# Designing a minibinder for the hepatic lectin-like protein of Haliotis rubra

Target, the hepatic lectin-like protein of Haliotis rubra: MEEKVDVSYVGVQKLEAALSQCAVISTIPITAANTTTSTTTATTTTMTTTENPKVCAAGFIKFEDHCYILELDKTSWGTARSRCRELGADLVSINTEAENDFLLEKVKEYFPPSQQNSEYFWMGMLYASRKYVWADGTDVGFTDFQSGEPNCMKDGTCKAFITTYRSSYEWEDAQSTYDFFYICEKDAF

Starting binder: MSRYYSSPEEYARAFISTFSRQSRSYSSSDKERARRLLRALLSGEMSPEEIRRRLAQLPTESADRVANIIFAQLLVRGLIPPRMVAQ

Structure prediction before any mutation:
């Protein structure tokens, strides 16, 4: 007899189990976003070197001096930006290739190239004054637009996003009214 | 279609894939409630027990949708391990 695992439905019971067994959620240390993979191992050695002192709040993922959240709530660009700001953040500005590579690693953890994906993540890039600009005002240098993109390019309308379609993981642009996931960013503390 | 998975990580990816498709039909009320409860949980304004109590006050279908949203976010933020999907 084959057992069908219902991974499409977690429900209240599994959430309650997770909250009960992960009591650490209520006592997450300042570096909790960084402890899920590499820093969970307490420094059991007496090695004296210390690393980056900046930290992220619980539930943010740290890279260099910034903190990120992948929001799995599909909404328009404007609403996405407002929701990032409610967290003390803004939609992500991807200023370097290293930052881009880091974010793509996080996207690929749940939307890997080994499966068919059709999800999209809003970023903080908008078309204004006949060019794309970052909403946080940082200069646009690095970009990762897919070949043939950007192709929306209308003031007040077009916004940029990361696509997982056809395992591209590059940038596209479209009208701001599409409901996509999004990425928030704030400075590390 | 899927009958079983070989690892907790595969369970978690399958859940997120299914969740991303199904959550398009969730009401904005359920989405907003999940967002507020998650924020309250992570800021320490609500304990896990208070979250449980709030979910118990909702109709079953709404409580399950709200729970799915919160669980998906805890999972992708690395605050709960993949094995919690399978139990």
């Amino acid at each position: 007899m084959e057992e069908k695992v219902d991974v499409s439905y977690v429900g209240v019971q599994k959430l309650e189990a997770a909250l009960s067994q992960c009591a650490v959620i209520s006592t997450i240390p300042i570096t909790a976003a960084n402890t899920t993979t590499s820093t969970t191992t307490a420094t059991t050695t007496t090695m004296t070197t210390t690393e980056n002192p900046k930290v992220c709040a619980a539930g943010f993922i740290k890279f260099e001096d910034h903190c990120y959240i992948l929001e799995l709530d599909k909404t328009s660009w404007g609403t996405a930006r407002s929701r990032c700001r409610e967290l003390g953040a803004d939609l992500v500005s991807i200023n370097t290739e290293a930052e881009n590579d880091f974010l793509l690693e996080k996207v690929k953890e749940y939307f890997p190239p080994s499966q068919q994906n059709s999800e999209y993540f809003w970023m903080g890039m908008l078309y204004a004054s006949r060019k794309y600009v970052w909403a946080d005002g940082t200069d646009v240098g690095f970009t990762d637009f897919q070949s043939g993109e950007p192709n929306c390019m209308k003031d007040g309308t077009c916004k940029a996003f990361i696509t997982t379609y056809r395992s591209s993981y590059e940038w596209e642009d479209a009208q701001s009214t599409y409901d996509f996931f999004y990425i928030c960013e704030k400075d590390a503390f | 279609m899927s009958r079983y998975y070989s690892s907790p990580e595969e369970y978690a990816r399958a859940f997120i894939s299914t969740f991303s498709r199904q959550s398009r039909s969730y009401s904005s009320s359920d989405k907003e409630r999940a967002r507020r409860l998650l924020r309250a949980l992570l800021s320490g304004e609500m304990s896990p027990e208070e979250i449980r109590r709030r979910l118990a006050q909702l109709p079953t279908e709404s409580a399950d949708r709200v729970a799915n949203i919160i669980f998906a976010q805890l999972l992708v933020r690395g605050l709960i391990p993949p094995r919690m999907v399978a139990q």

All structures and outcomes here are computed predictions, not laboratory measurements.

## The binder's first helix and the target's helices

How should a binder with R to E at position 24 rank against the starting design? Above it in predicted binding, so it becomes the best design so far. In the binder's first helix, R24 rests against the target's K74, putting like charges together. E24 keeps that contact and makes it a salt bridge. This attraction probably outweighs the cost of bringing a negative charge near the target's E119.

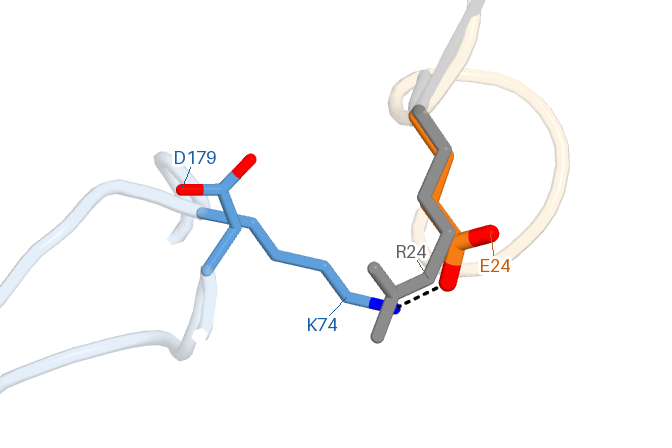
R to E at position 24, with the old side chain in gray, the new one in orange and the target's K74 and D179 in blue. Here and below, any dashes link polar atoms that lie close in one sampled model; the text follows the consensus of the predictions, so the two can differ.

Are I to M at position 16, R to E at position 35 and L to K at position 75 together enhancing, neutral or detrimental? Strongly detrimental to predicted affinity, and they are dropped. Beforehand, the binder's I16 nestles among the target's L72, Y110 and F111, its L75 meets Y110, and its R35 pairs with the target's D73. The variant cannot be placed reliably on the target. Disturbed hydrophobic packing is a plausible cause, but no single mutation can be blamed.

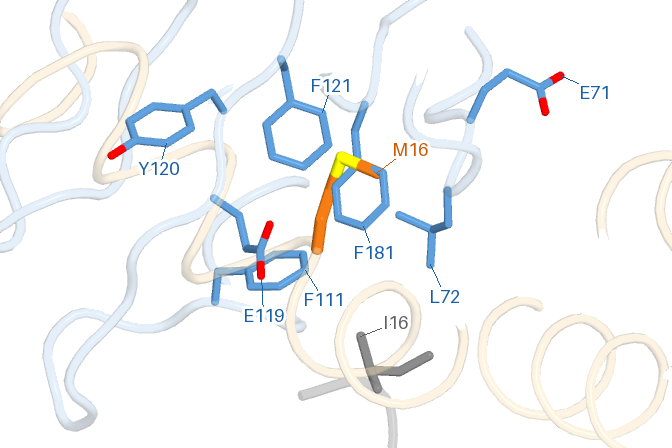
I to M at position 16, overlaid on the earlier design's pose, near the target's L72, F111 and F181.

Could M to R at position 1, D to S at position 64 and I to Y at position 80 weaken the interaction? Yes, they are predicted to weaken it greatly, and none is kept. Position 1 has no lasting contact either way. S64 loses the hydrogen bond from D64 to the backbone of the target's V12, and where I80 touches the target's A18 and C22, Y80 keeps only A18. The whole binder shifts, perhaps because the ring fits poorly or the hydrogen bond is missed.

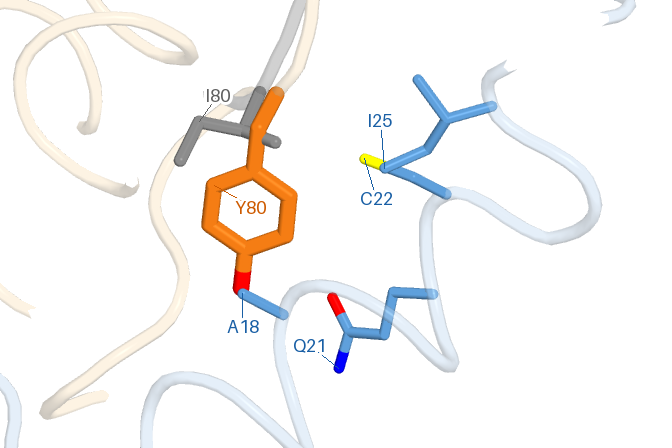
I to Y at position 80, beside the target's A18, Q21, C22 and I25.

Does F to Y at position 19 give a binder at least as good as the best design so far? Yes, it is predicted to surpass it, and the mutation is carried forward. F19 only grazes the target's L72, whereas Y19 packs against it and hydrogen-bonds to its backbone. Tyrosine keeps the ring and adds a hydroxyl, which likely helps anchor the first helix. The binder's K31 and Q73 also gain hydrogen bonds to the target's backbone, at K74 and L70 respectively.

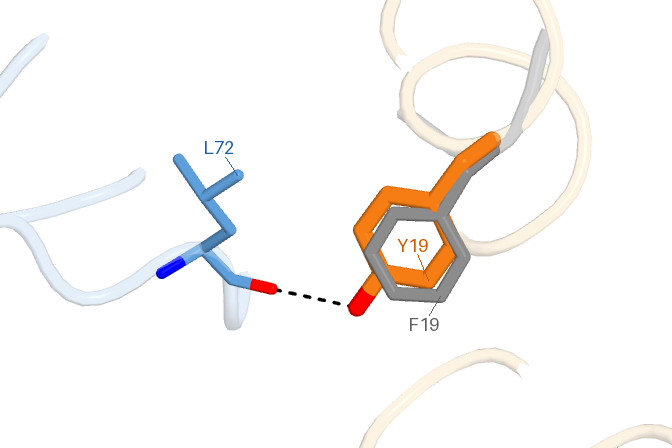
F to Y at position 19, next to the target's L72.

## Around the binder's fourth helix and the target's Y110

Does the binder gain or lose affinity with R to Q at position 13, D to E at position 64 and V to A at position 85? Neither; predicted affinity hardly moves, and the best design so far stands. Like R13, Q13 lies against the target's Y110 and P112, and it adds a hydrogen bond to the backbone of E109. The binder's E64 lets go of the target's V12, so a gain and a loss may cancel. A85 still bonds to the target's K14 through its own backbone, which needs no particular side chain.

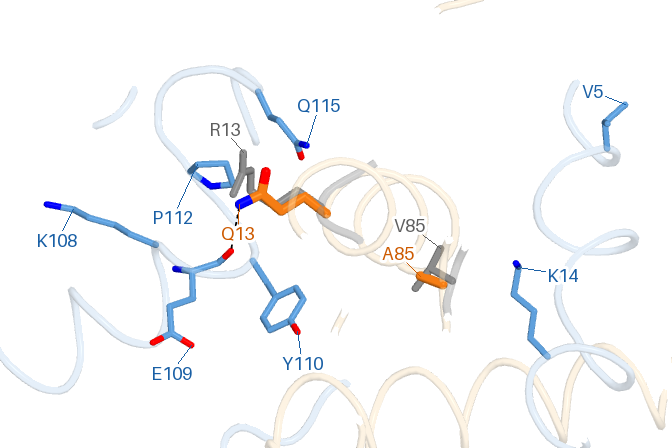
R to Q at position 13 and V to A at position 85, with the target's K14, E109, Y110 and P112.

With R to P at position 52, L to I at position 79 and A to M at position 86, is binding tightened or loosened? Seemingly neither, as modelled, and the mutations are left behind. P52 meets the target's E16 as R52 does, I79 only brushes the target's C22 and G59, and M86 finds no stable partner. Elsewhere the binder gains some packing and loses the hydrogen bond from its K31 to the target's K74.

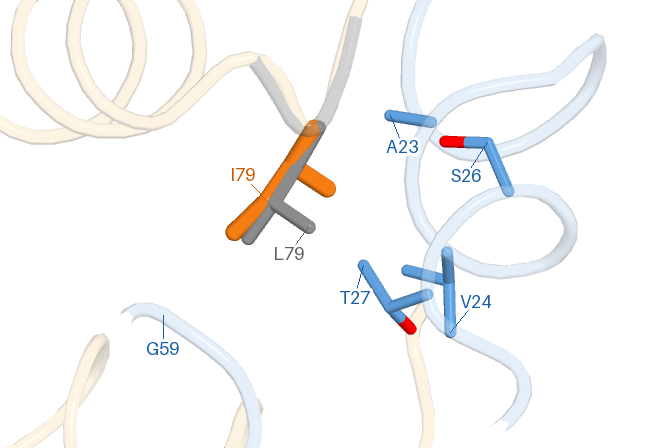
L to I at position 79, near the target's V24, S26 and G59.

Where should L to R at position 75 rank against the best design so far? Far below it in predicted binding, so leucine stays. Both side chains only skim the target's Y110, and the binder's V85 loses its hydrogen bond to the target's K14. The contacts do not explain so large a drop, though a long, charged side chain may suit this spot poorly.

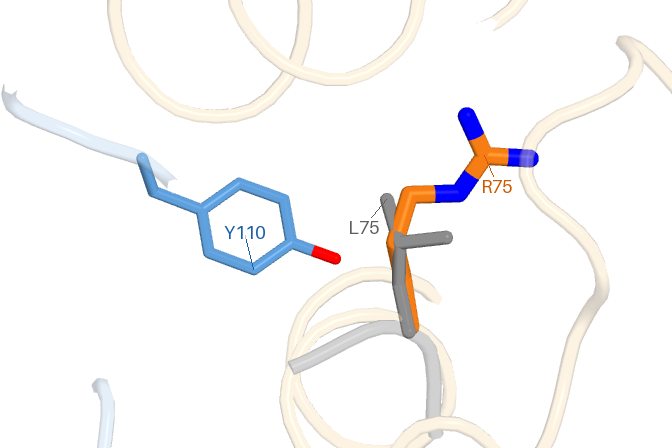
L to R at position 75, beside the target's Y110.

Is D to E at position 64, on its own, enhancing, neutral or detrimental? Neutral for predicted affinity, and D64 remains. In this step E64 preserves the hydrogen bond to the backbone of the target's V12 and also packs against that residue. Either acidic side chain appears acceptable.

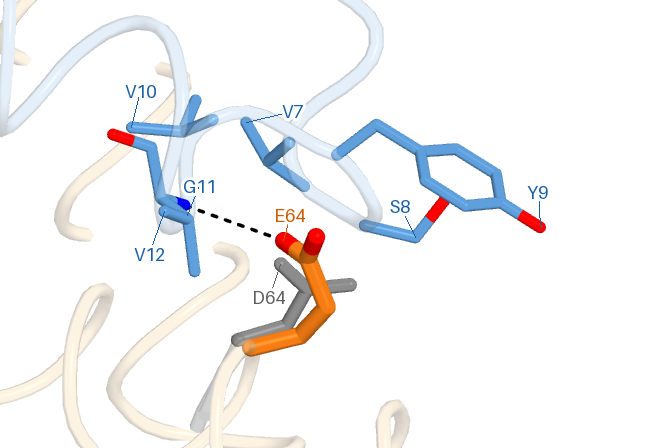
D to E at position 64, along the target's stretch from V7 to V12.

Could S to G at position 2, R to V at position 35 and R to V at position 39 weaken the interaction? Yes, weaker binding is expected, and the set is rejected. The binder's R35 leans on the target's R83 despite their like charges and forms a salt bridge with E86, while its S2 and R39 make only glancing contacts. None of the replacements holds on to the target. The lost salt bridge is a reasonable suspect, although this step does not isolate it.

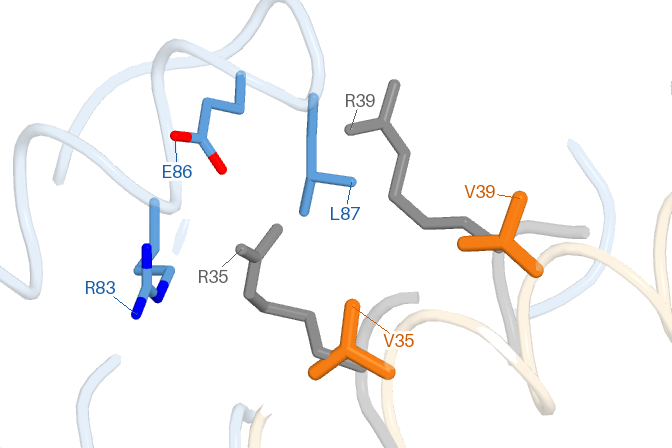
R to V at positions 35 and 39, with the target's R83, E86 and L87.

Does L to Y at position 75 clear the bar set by the best design so far? No, its predicted binding falls far short, and it is discarded. Y75 lies more fully against the target's Y110, but the binder's R13 loses its own contact with that ring, and its K31 loses the hydrogen bond to the target's K74. Considering lysine and arginine too, this position seems to prefer leucine to longer side chains with polar tips.

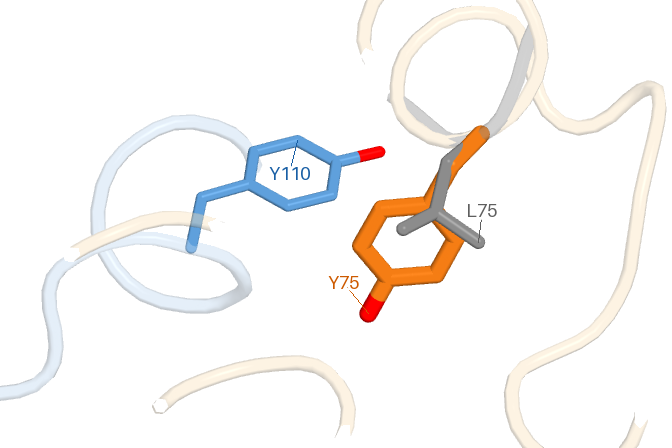
L to Y at position 75, beside the target's Y110.

Does the binder gain or lose affinity with R to Q at position 13, Q to E at position 57 and R to Q at position 77? It gains predicted affinity and becomes the best design so far. Q13 again bonds to the backbone of the target's E109, and position 57 has no lasting contact before or after. Q77 trades a salt bridge with the target's E71 for a hydrogen bond to the backbone of G59, still packing against G59 and I69. Farther off, the binder's Y5 and Y11 gain hydrogen bonds to the target's E3, and its S2 meets the target's D6. Glutamine's amide suits exposed backbone, but the credit belongs to the set.

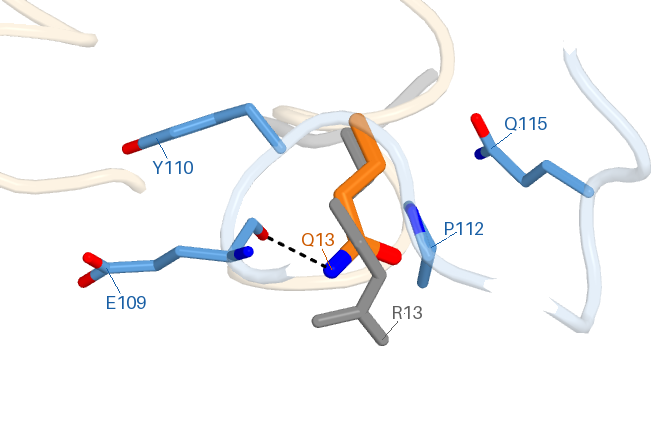
R to Q at position 13, among the target's E109, Y110, P112 and Q115.

With A to N at position 12, is binding tightened or loosened? Loosened, by the look of the prediction, so alanine stays. N12 presses on the target's Y110, which A12 scarcely reaches, but the contacts just gained with the target's E3 and D6 disappear. The larger side chain may nudge the binder's N-terminal region out of place.

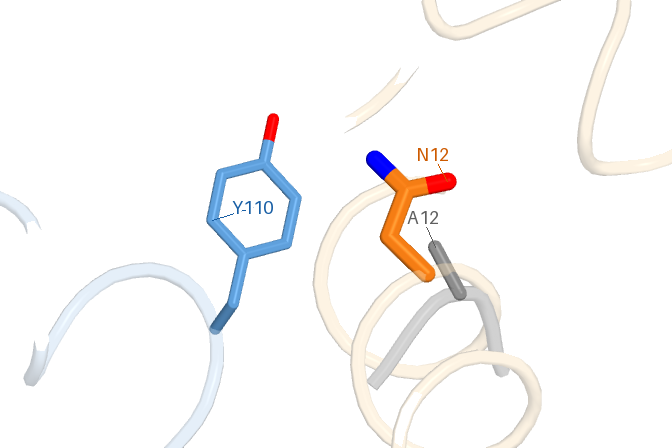
A to N at position 12, next to the target's Y110.

## The binder's loop, strand and second helix

How should L to I at position 79, alone, rank against the best design so far? About level in predicted binding, and L79 is retained. Leucine rests on the target's G59, while isoleucine lightly touches G59 and C22. The binder's P81 and M84 also slip off the target's C22, suggesting that the packing around this loop has some slack.

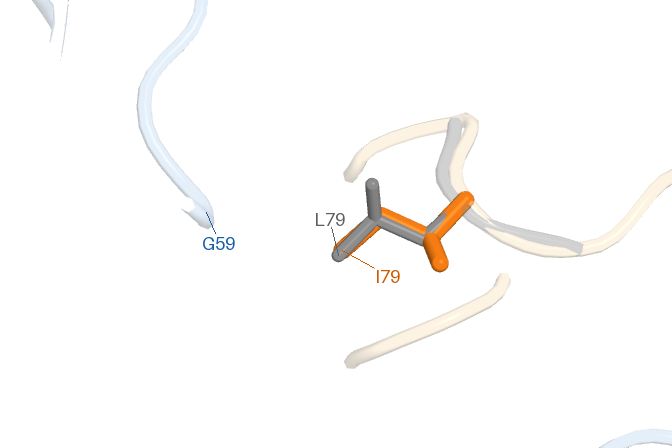
L to I at position 79, beside the target's G59.

Are R to G at position 3, Y to N at position 4 and R to D at position 39 together enhancing, neutral or detrimental? Severely detrimental to predicted binding, and they are set aside. Beforehand, the binder's R3 pairs backbone to backbone with the target's V5, and its Y4 lies against the target's E2 and K4. No dependable arrangement emerges for the variant. Glycine and asparagine may destabilize the strand, and D39 may repel the target's E86, but these effects cannot be separated.

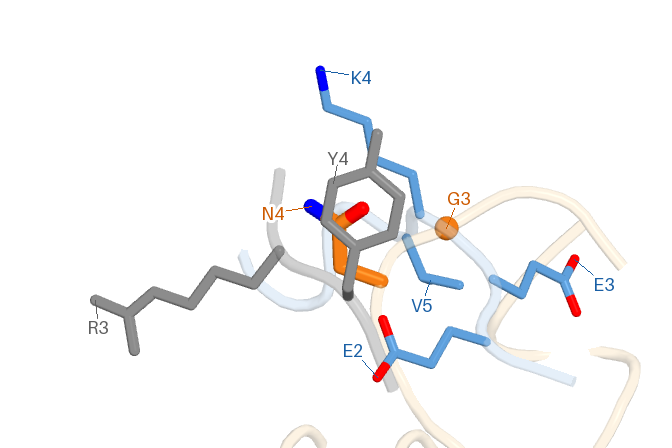
R to G at position 3 and Y to N at position 4, overlaid on the earlier design's pose, with the target's E2, E3, K4 and V5.

Could K to P at position 31 weaken the interaction? Yes, it is expected to weaken it sharply, so lysine stays. K31 forms a salt bridge with the target's D73 and a hydrogen bond to the backbone of K74. With P31, the binder's placement is uncertain. Proline can supply neither interaction, and it probably distorts the second helix as well.

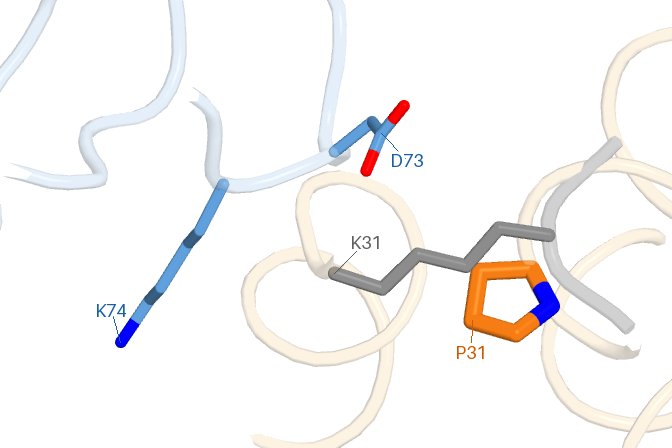
K to P at position 31, overlaid on the earlier design's pose, near the target's D73 and K74.

## The whole interface

The best design overall: MSRYYSSPEEYAQAFISTYSRQSESYSSSDKERARRLLRALLSGEMSPEEIRRRLAELPTESADRVANIIFAQLLVQGLIPPRMVAQ

It carries R to Q at position 13, F to Y at position 19, R to E at position 24, Q to E at position 57 and R to Q at position 77, and its predicted binding is far better than that of the starting design.

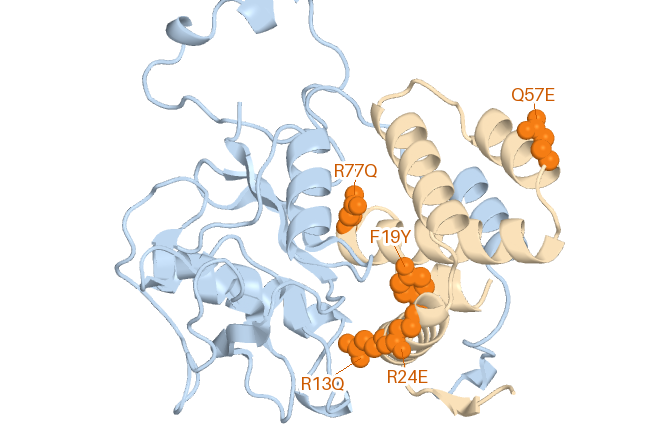
The final complex, with the target in pale blue, the binder in pale orange and the side chains that differ from the start as orange spheres.

The predictions favor a binder that covers the target's hydrophobic surfaces: I16 and V76 against the target's L72 and Y110, and A67, I70, F71 and I80 along the target helix bearing L15 and A18. Around this packing, the clearest preferences are glutamate at position 24 facing the target's K74 and tyrosine at position 19 bonding to the backbone of the target's L72. Lysine at position 31, paired with the target's D73, is also worth keeping, though it is compared only with proline. Glutamines at positions 13 and 77, arginine at position 35 and an intact N-terminal strand draw support only from combined mutations.

The predictions tolerate either acid at position 64 and either leucine or isoleucine at position 79. They disfavor proline at position 31, asparagine in place of the small A12, and arginine or tyrosine in place of L75, even where the newcomer touches the target more.